# A nanobody against a Pirellulaceae carrier domain

The starting design is a nanobody set against a largely helical, acidic face of a carrier domain-containing protein from Pirellulaceae. Every pose and outcome here comes from structure prediction, and none from experiment.

Target sequence: MGCGVKPASPPPAATSPASDATVAQVCATTAVMFDVKPGQVKPETSLADLEADQLDYVELVMTLEEKFNVMIDDEVIEDVTGTSDWQQGMKNLTMAKLASAIEQQQAQSGENANAEPSKK

Starting nanobody: QVQLQESGGGLVQAGESLRLSCAASGGTLSDARLGWFRQAPGKEREFVASINVEKGRTYAMDFVKGRFTISRDNSKNTLYLQMNSLKPEDTAVYYCAARFPLPRGGFGGLEEYWGQGTQVTVSS

Residues are numbered sequentially along each chain, without an antibody numbering scheme. The binder's CDR1 and CDR2 loops meet the target's Asp53, Asp56 and Glu59, while its framework residues Phe37 and Phe47 rest on target Met62. In CDR3, Phe107 lies among the target's Tyr57, Ile77 and Trp86. Each variant carries one or more swaps in the current lead, initially this design, and is compared with it.

## CDR3 beside target Gln54

The first variant changes the binder's Gly105 to Asn. This CDR3 glycine hydrogen-bonds through its backbone to target Gln54. The variant underperforms in silico and has no reliable pose. The loop may need glycine's flexibility in this particular design.

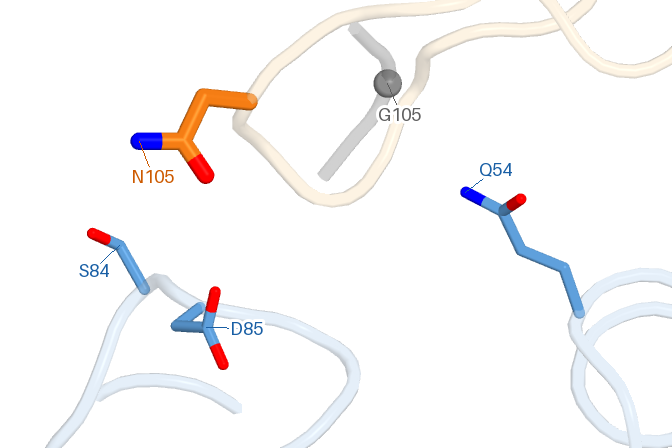
Gly105 to Asn, overlaid on the earlier pose near target Gln54, Ser84 and Asp85, with the old side chain gray, the new one orange and target residues blue. Throughout, dashed lines are the polar contacts of just the one model drawn; only those that persist from model to model count as bonds in the text.

Another variant pairs Gly105 to Arg with Leu110 to Gly, a CDR3 leucine that leans on target Leu55 and Val58. It underperforms by a wide margin, again without a trustworthy pose. Crowding the loop or losing a nonpolar contact could be responsible, and the starting design remains the lead.

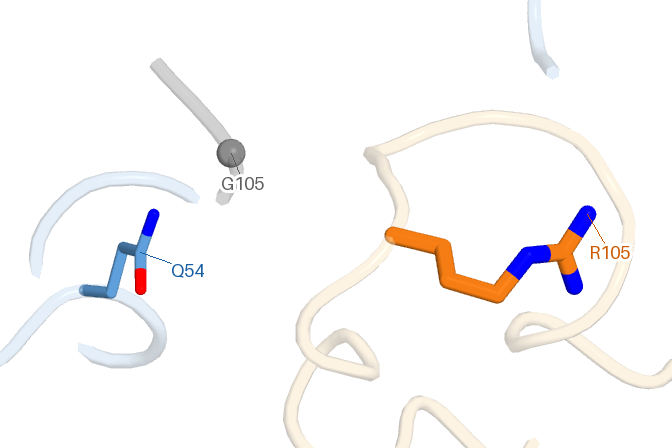
Gly105 to Arg, overlaid on the earlier pose beside target Gln54.

## CDR1 over target Leu55

The next swap is Arg33 to Leu in CDR1. The arginine forms salt bridges with target Asp53, Asp56 and Glu59, and both touches Leu55 and hydrogen-bonds to its backbone. This variant greatly outperforms the start in silico and becomes the current lead.

Leucine fits against target Leu55, Val58 and Glu59, while the binder's Phe47 and Ser50 gain packing on target Thr63 and Glu59, respectively. A compact nonpolar group probably seats better here than a long charged one. Salt bridges can be worth less than they appear, because charges must shed water to form them.

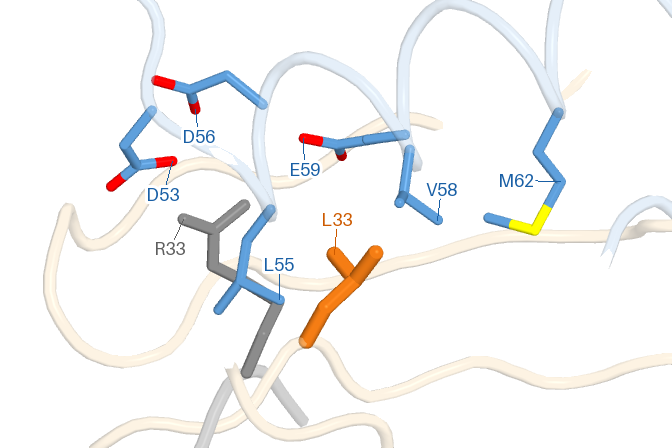
Arg33 to Leu among target Asp53, Leu55, Asp56, Val58 and Glu59.

## The aromatic contacts

In CDR2, Tyr59 to Phe removes the hydroxyl from a ring lying on target Val32, Met33 and Thr63. The variant draws level with the lead and is not kept. Phenylalanine touches the same residues, suggesting that the hydroxyl adds little.

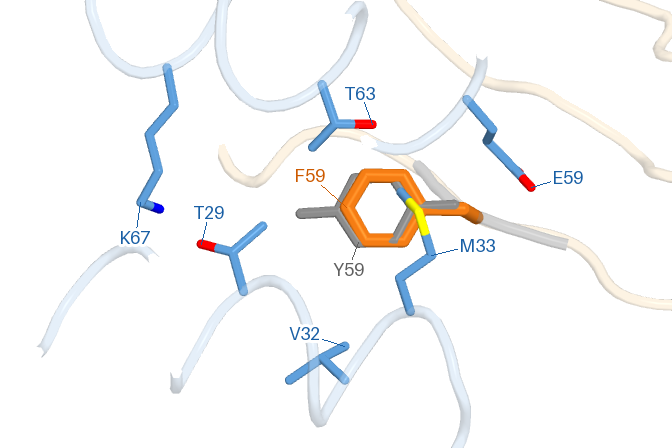
Tyr59 to Phe beside target Val32, Met33 and Thr63.

Gly106 to Leu and Phe107 to Tyr come together in CDR3. The glycine only grazes target Trp86, whereas the phenylalanine sits among Tyr57, Ile77, Ser84, Trp86 and Gly89. In silico, the pair underperforms. Leucine reaches target Ser84, Asp85 and Trp86, and tyrosine trades Ser84 and Gly89 for Asp74 and Glu78. Either a stiffer loop or a displaced ring might outweigh the added contact.

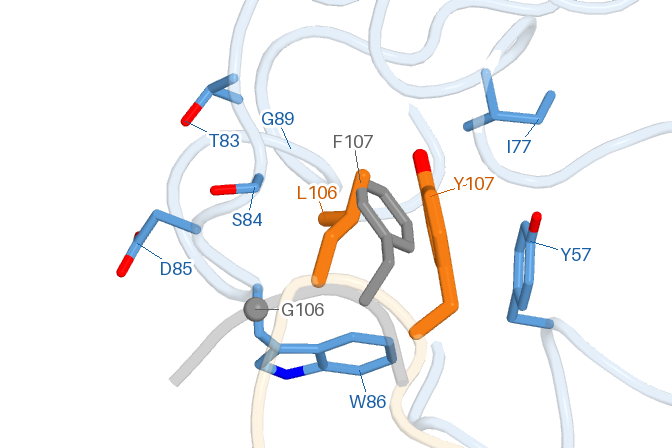
Gly106 to Leu and Phe107 to Tyr near target Tyr57, Ile77, Asp85 and Trp86.

Arg57 to Met and Tyr59 to Asn both alter CDR2. The arginine touches target Phe34 and pairs with Asp56, and the tyrosine covers the patch around target Met33. This variant underperforms the lead. Methionine keeps Phe34 but cannot form the salt bridge, and asparagine replaces the ring's packing with a hydrogen bond to target Thr63. Either loss could matter.

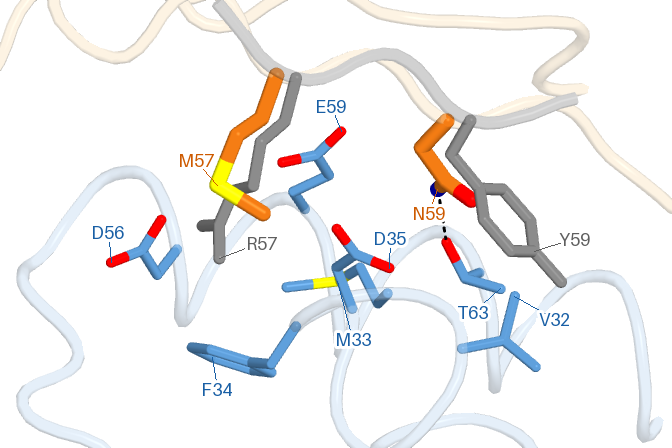
Arg57 to Met and Tyr59 to Asn near target Met33, Phe34, Asp56 and Thr63.

## The helix bearing target Asp56 and Glu59

Leu33 to Arg is combined with Asn52 to Thr. The leucine rests on target Leu55, Val58 and Glu59, and the CDR2 asparagine hydrogen-bonds to target Asp56. The result underperforms heavily in silico, and no dependable pose emerges. Undoing the leucine probably contributes, but the threonine's share is unknown.

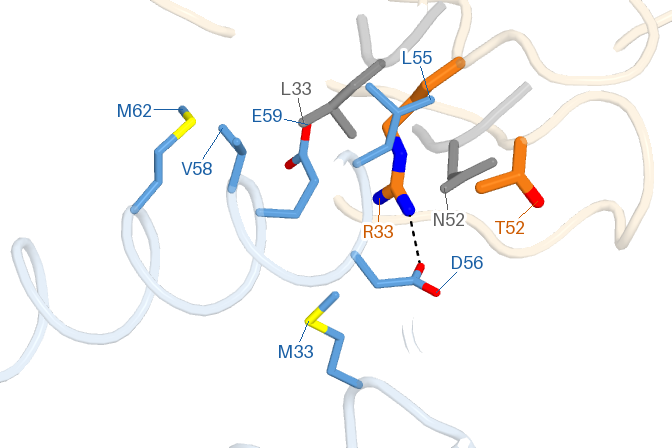
Leu33 to Arg and Asn52 to Thr near target Leu55, Asp56, Val58 and Glu59.

Leu33 to Arg next accompanies Arg104 to Phe, at a CDR3 position with no lasting target contact. This variant also underperforms. Phenylalanine finds no steady partner, and Arg33 recovers its salt bridges while the binder's Phe47 loses target Thr63 and Glu66. The pattern again suggests that arginine at position 33 disturbs neighboring contacts.

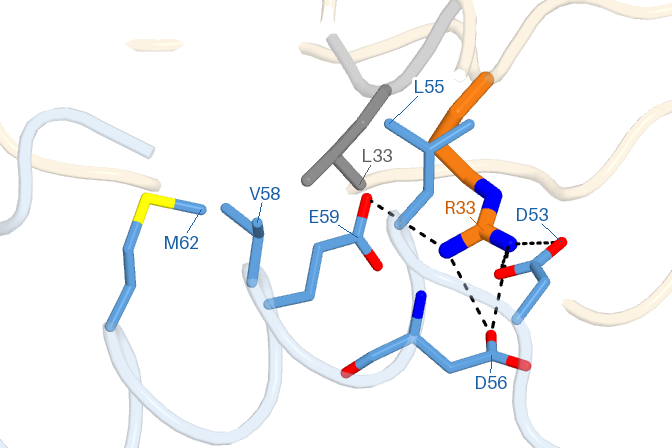
Leu33 to Arg facing target Asp53, Leu55, Asp56 and Glu59.

Arg99 to Val shortens a CDR3 side chain that brushes target Leu55, Val58 and Met62. The outcome is essentially unchanged, and the lead stays. Valine only skims Leu55, so this position seems to bear little load.

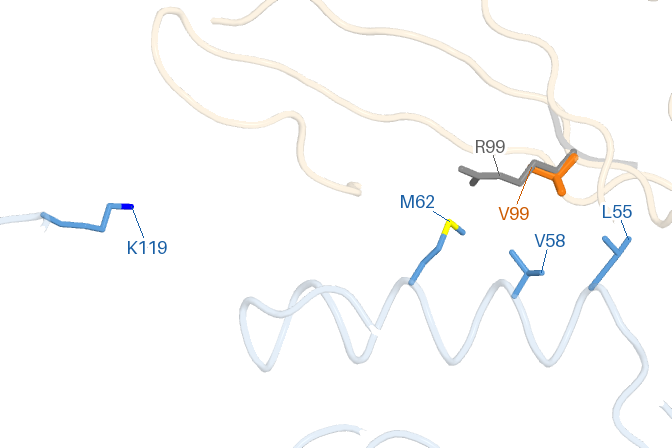
Arg99 to Val near target Leu55, Val58 and Met62.

Ser50 to Lys lengthens a CDR2 residue that touches and hydrogen-bonds to target Glu59. The lysine variant underperforms in silico. It hydrogen-bonds to target Thr63 and the backbone of Glu59 but forms no salt bridge, and the binder's Phe37 and Phe47 both lose target Met62. The longer chain probably pushes the framework away.

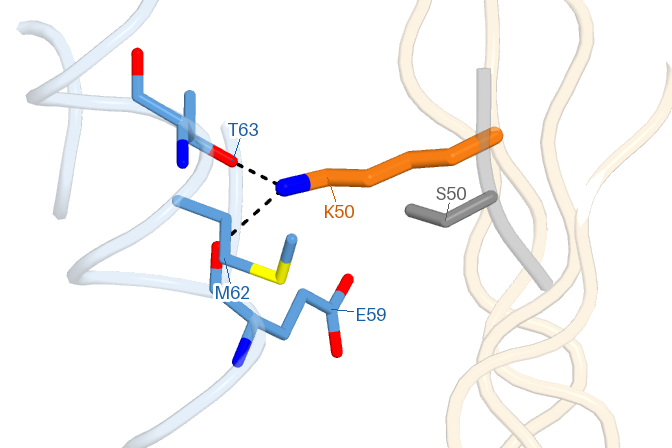
Ser50 to Lys beside target Glu59, Met62 and Thr63.

## The acidic edge and the surface around target Trp86

Asn52 to Arg arrives with Gly109 to Ser. The asparagine hydrogen-bonds to target Asp56, and the CDR3 glycine scarcely meets target Gln54. Together the swaps outperform the current lead, and both are carried forward.

Arginine forms salt bridges with target Asp53 and Asp56 and lies along Leu55, while the serine's backbone hydrogen-bonds to Gln54. Position 52 may offer a better approach to these acids than position 33, although neither swap is tested alone.

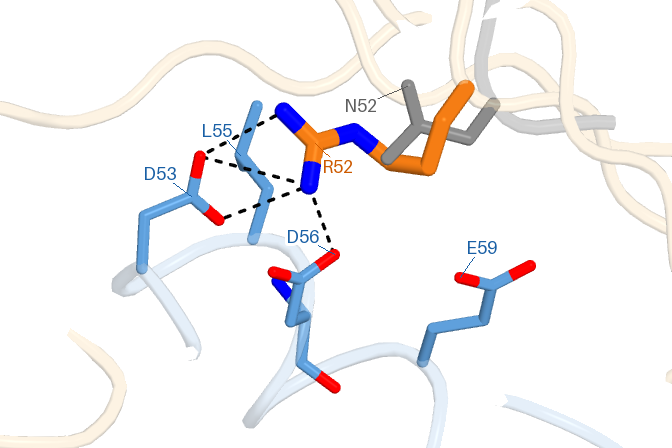
Asn52 to Arg among target Asp53, Leu55, Asp56 and Glu59.

Within CDR3, Pro101 to Ala is joined by Gly105 to Asn. The proline contacts target Gln54 and Leu55, and the glycine now only brushes Gln54 and Trp86. This variant outperforms the lead in silico and replaces it.

Alanine retains target Leu55, while asparagine lies against target Asp85 and hydrogen-bonds to it and to the backbone of Trp86. The same asparagine underperforms in the starting design, so context appears to matter. Removing the rigid proline may let the loop accommodate it, or the intervening swaps may have prepared the site.

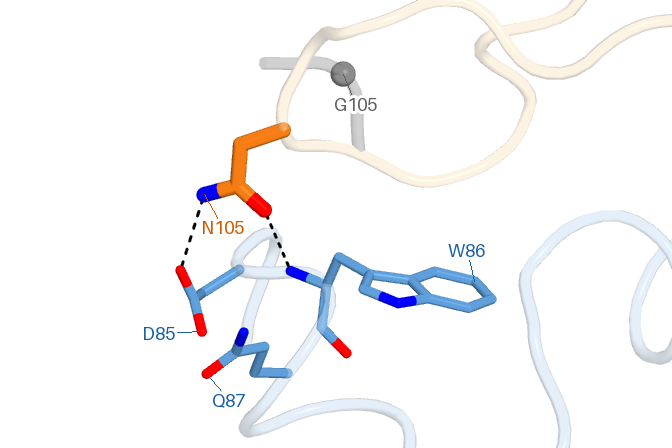
Gly105 to Asn beside target Asp85, Trp86 and Gln87.

Leu102 to Thr and Phe107 to Trp also change CDR3. The leucine hardly reaches target Gln54, while the phenylalanine contacts Tyr57, Asp74, Ile77, Glu78, Trp86 and Gly89. The variant is on a par with the lead and is set aside. Threonine stays peripheral, and tryptophan extends to target Thr81, Met90 and Leu93. However, the binder's Asn105 loses its hydrogen bond to target Asp85, so gains and losses may cancel.

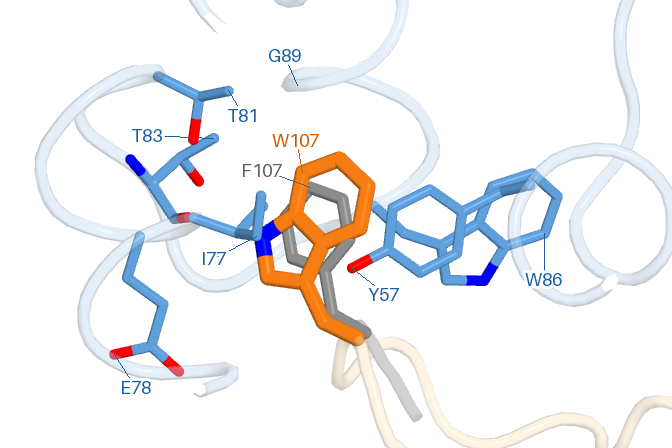
Phe107 to Trp among target Tyr57, Ile77, Thr81 and Trp86.

## Packing across the helical face

Leu33 to Gly removes the side chain resting on target Leu55, Val58 and Glu59. In silico, this underperforms. Glycine barely reaches Leu55, and the binder's Phe47 and Ser50 lose the packing that came with leucine. Leucine therefore seems to contribute a fit of its own, beyond the absence of arginine.

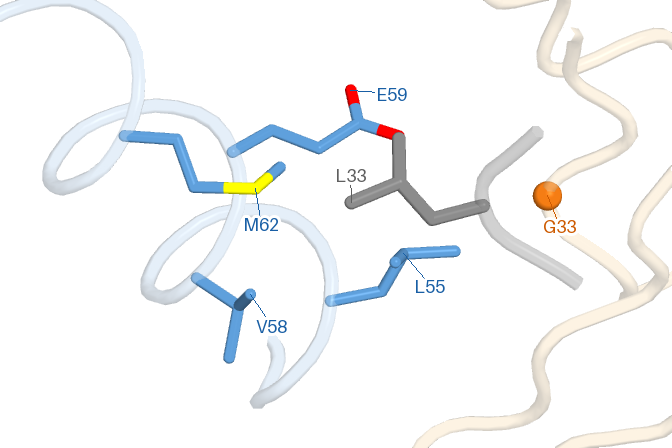
Leu33 to Gly facing target Leu55, Val58 and Glu59.

Tyr59 to Lys is paired with Leu110 to Val. The tyrosine covers target Val32, Met33 and Thr63, and the leucine touches target Val58. The variant underperforms the lead severely. Valine retains Val58, but lysine only grazes target Val32 and Glu59. Losing the ring is the likelier cause, though the swaps are not separated.

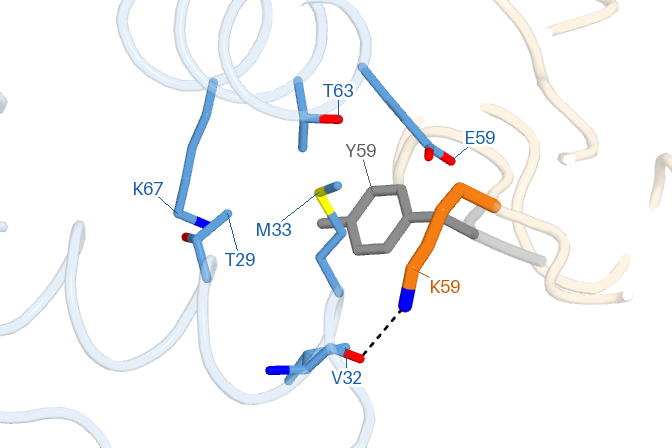
Tyr59 to Lys near target Val32, Met33, Glu59 and Thr63.

Arg52 to Val comes with Phe100 to Tyr. The arginine pairs with target Asp53 and Asp56 and touches Leu55, which the CDR3 phenylalanine merely skims. This combination underperforms in silico. Tyrosine remains marginal and valine hardly reaches the acids, pointing to the lost arginine contacts as the probable cost.

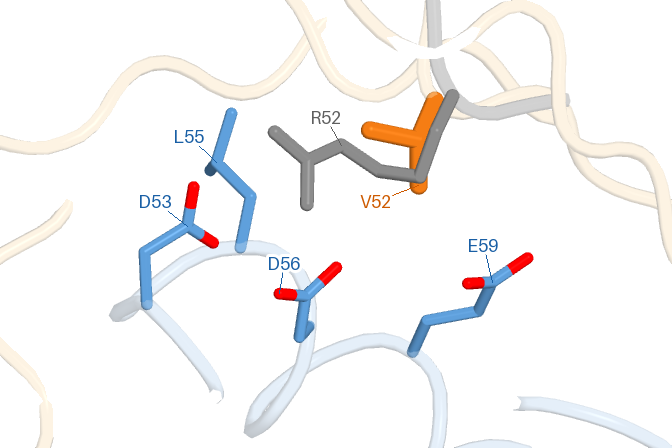
Arg52 to Val near target Asp53, Leu55 and Asp56.

## The interface as a whole

The best design carries Arg33 to Leu, Asn52 to Arg, Pro101 to Ala, Gly105 to Asn and Gly109 to Ser. It far outperforms the start in silico, with a confidently predicted interface.

Final nanobody: QVQLQESGGGLVQAGESLRLSCAASGGTLSDALLGWFRQAPGKEREFVASIRVEKGRTYAMDFVKGRFTISRDNSKNTLYLQMNSLKPEDTAVYYCAARFALPRNGFGSLEEYWGQGTQVTVSS

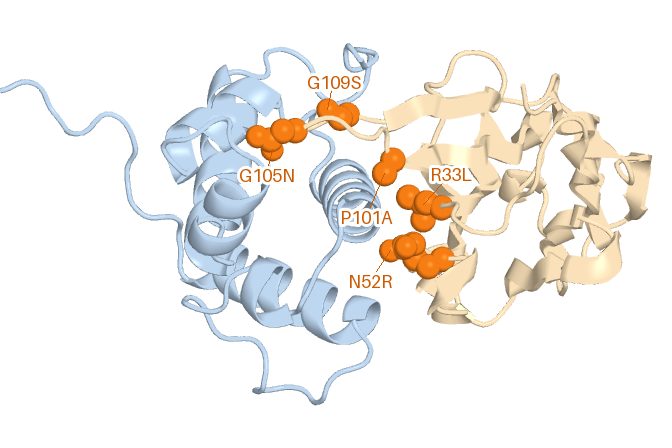
The final complex, with the target pale blue, the binder pale orange and side chains that differ from the start as orange spheres.

The predictions favor a nonpolar center bordered by positive charge. Leucine at binder position 33 covers target Leu55 and Val58, and a small Ser50 leaves room for Phe37 and Phe47 on target Met62. The binder's Arg52, Lys55 and Arg57 meet the target's acidic cluster of Asp53, Asp56 and Glu59. Binder position 59 suits tyrosine or phenylalanine against target Val32, Met33 and Thr63. Position 107 holds a ring among target Tyr57, Ile77 and Trp86, with no evident gain from enlarging it. Asn105 reaches target Asp85, but is favored only in the later design containing Ala101.

The predictions argue against arginine or glycine at binder position 33 and lysine at 50. Less directly, since those swaps came in pairs, they discourage losing the ring at 59, removing the charge at 52 or 57, and adding bulk at 106. Even on this acidic target, positive charge appears to help only where it leaves the nonpolar packing intact.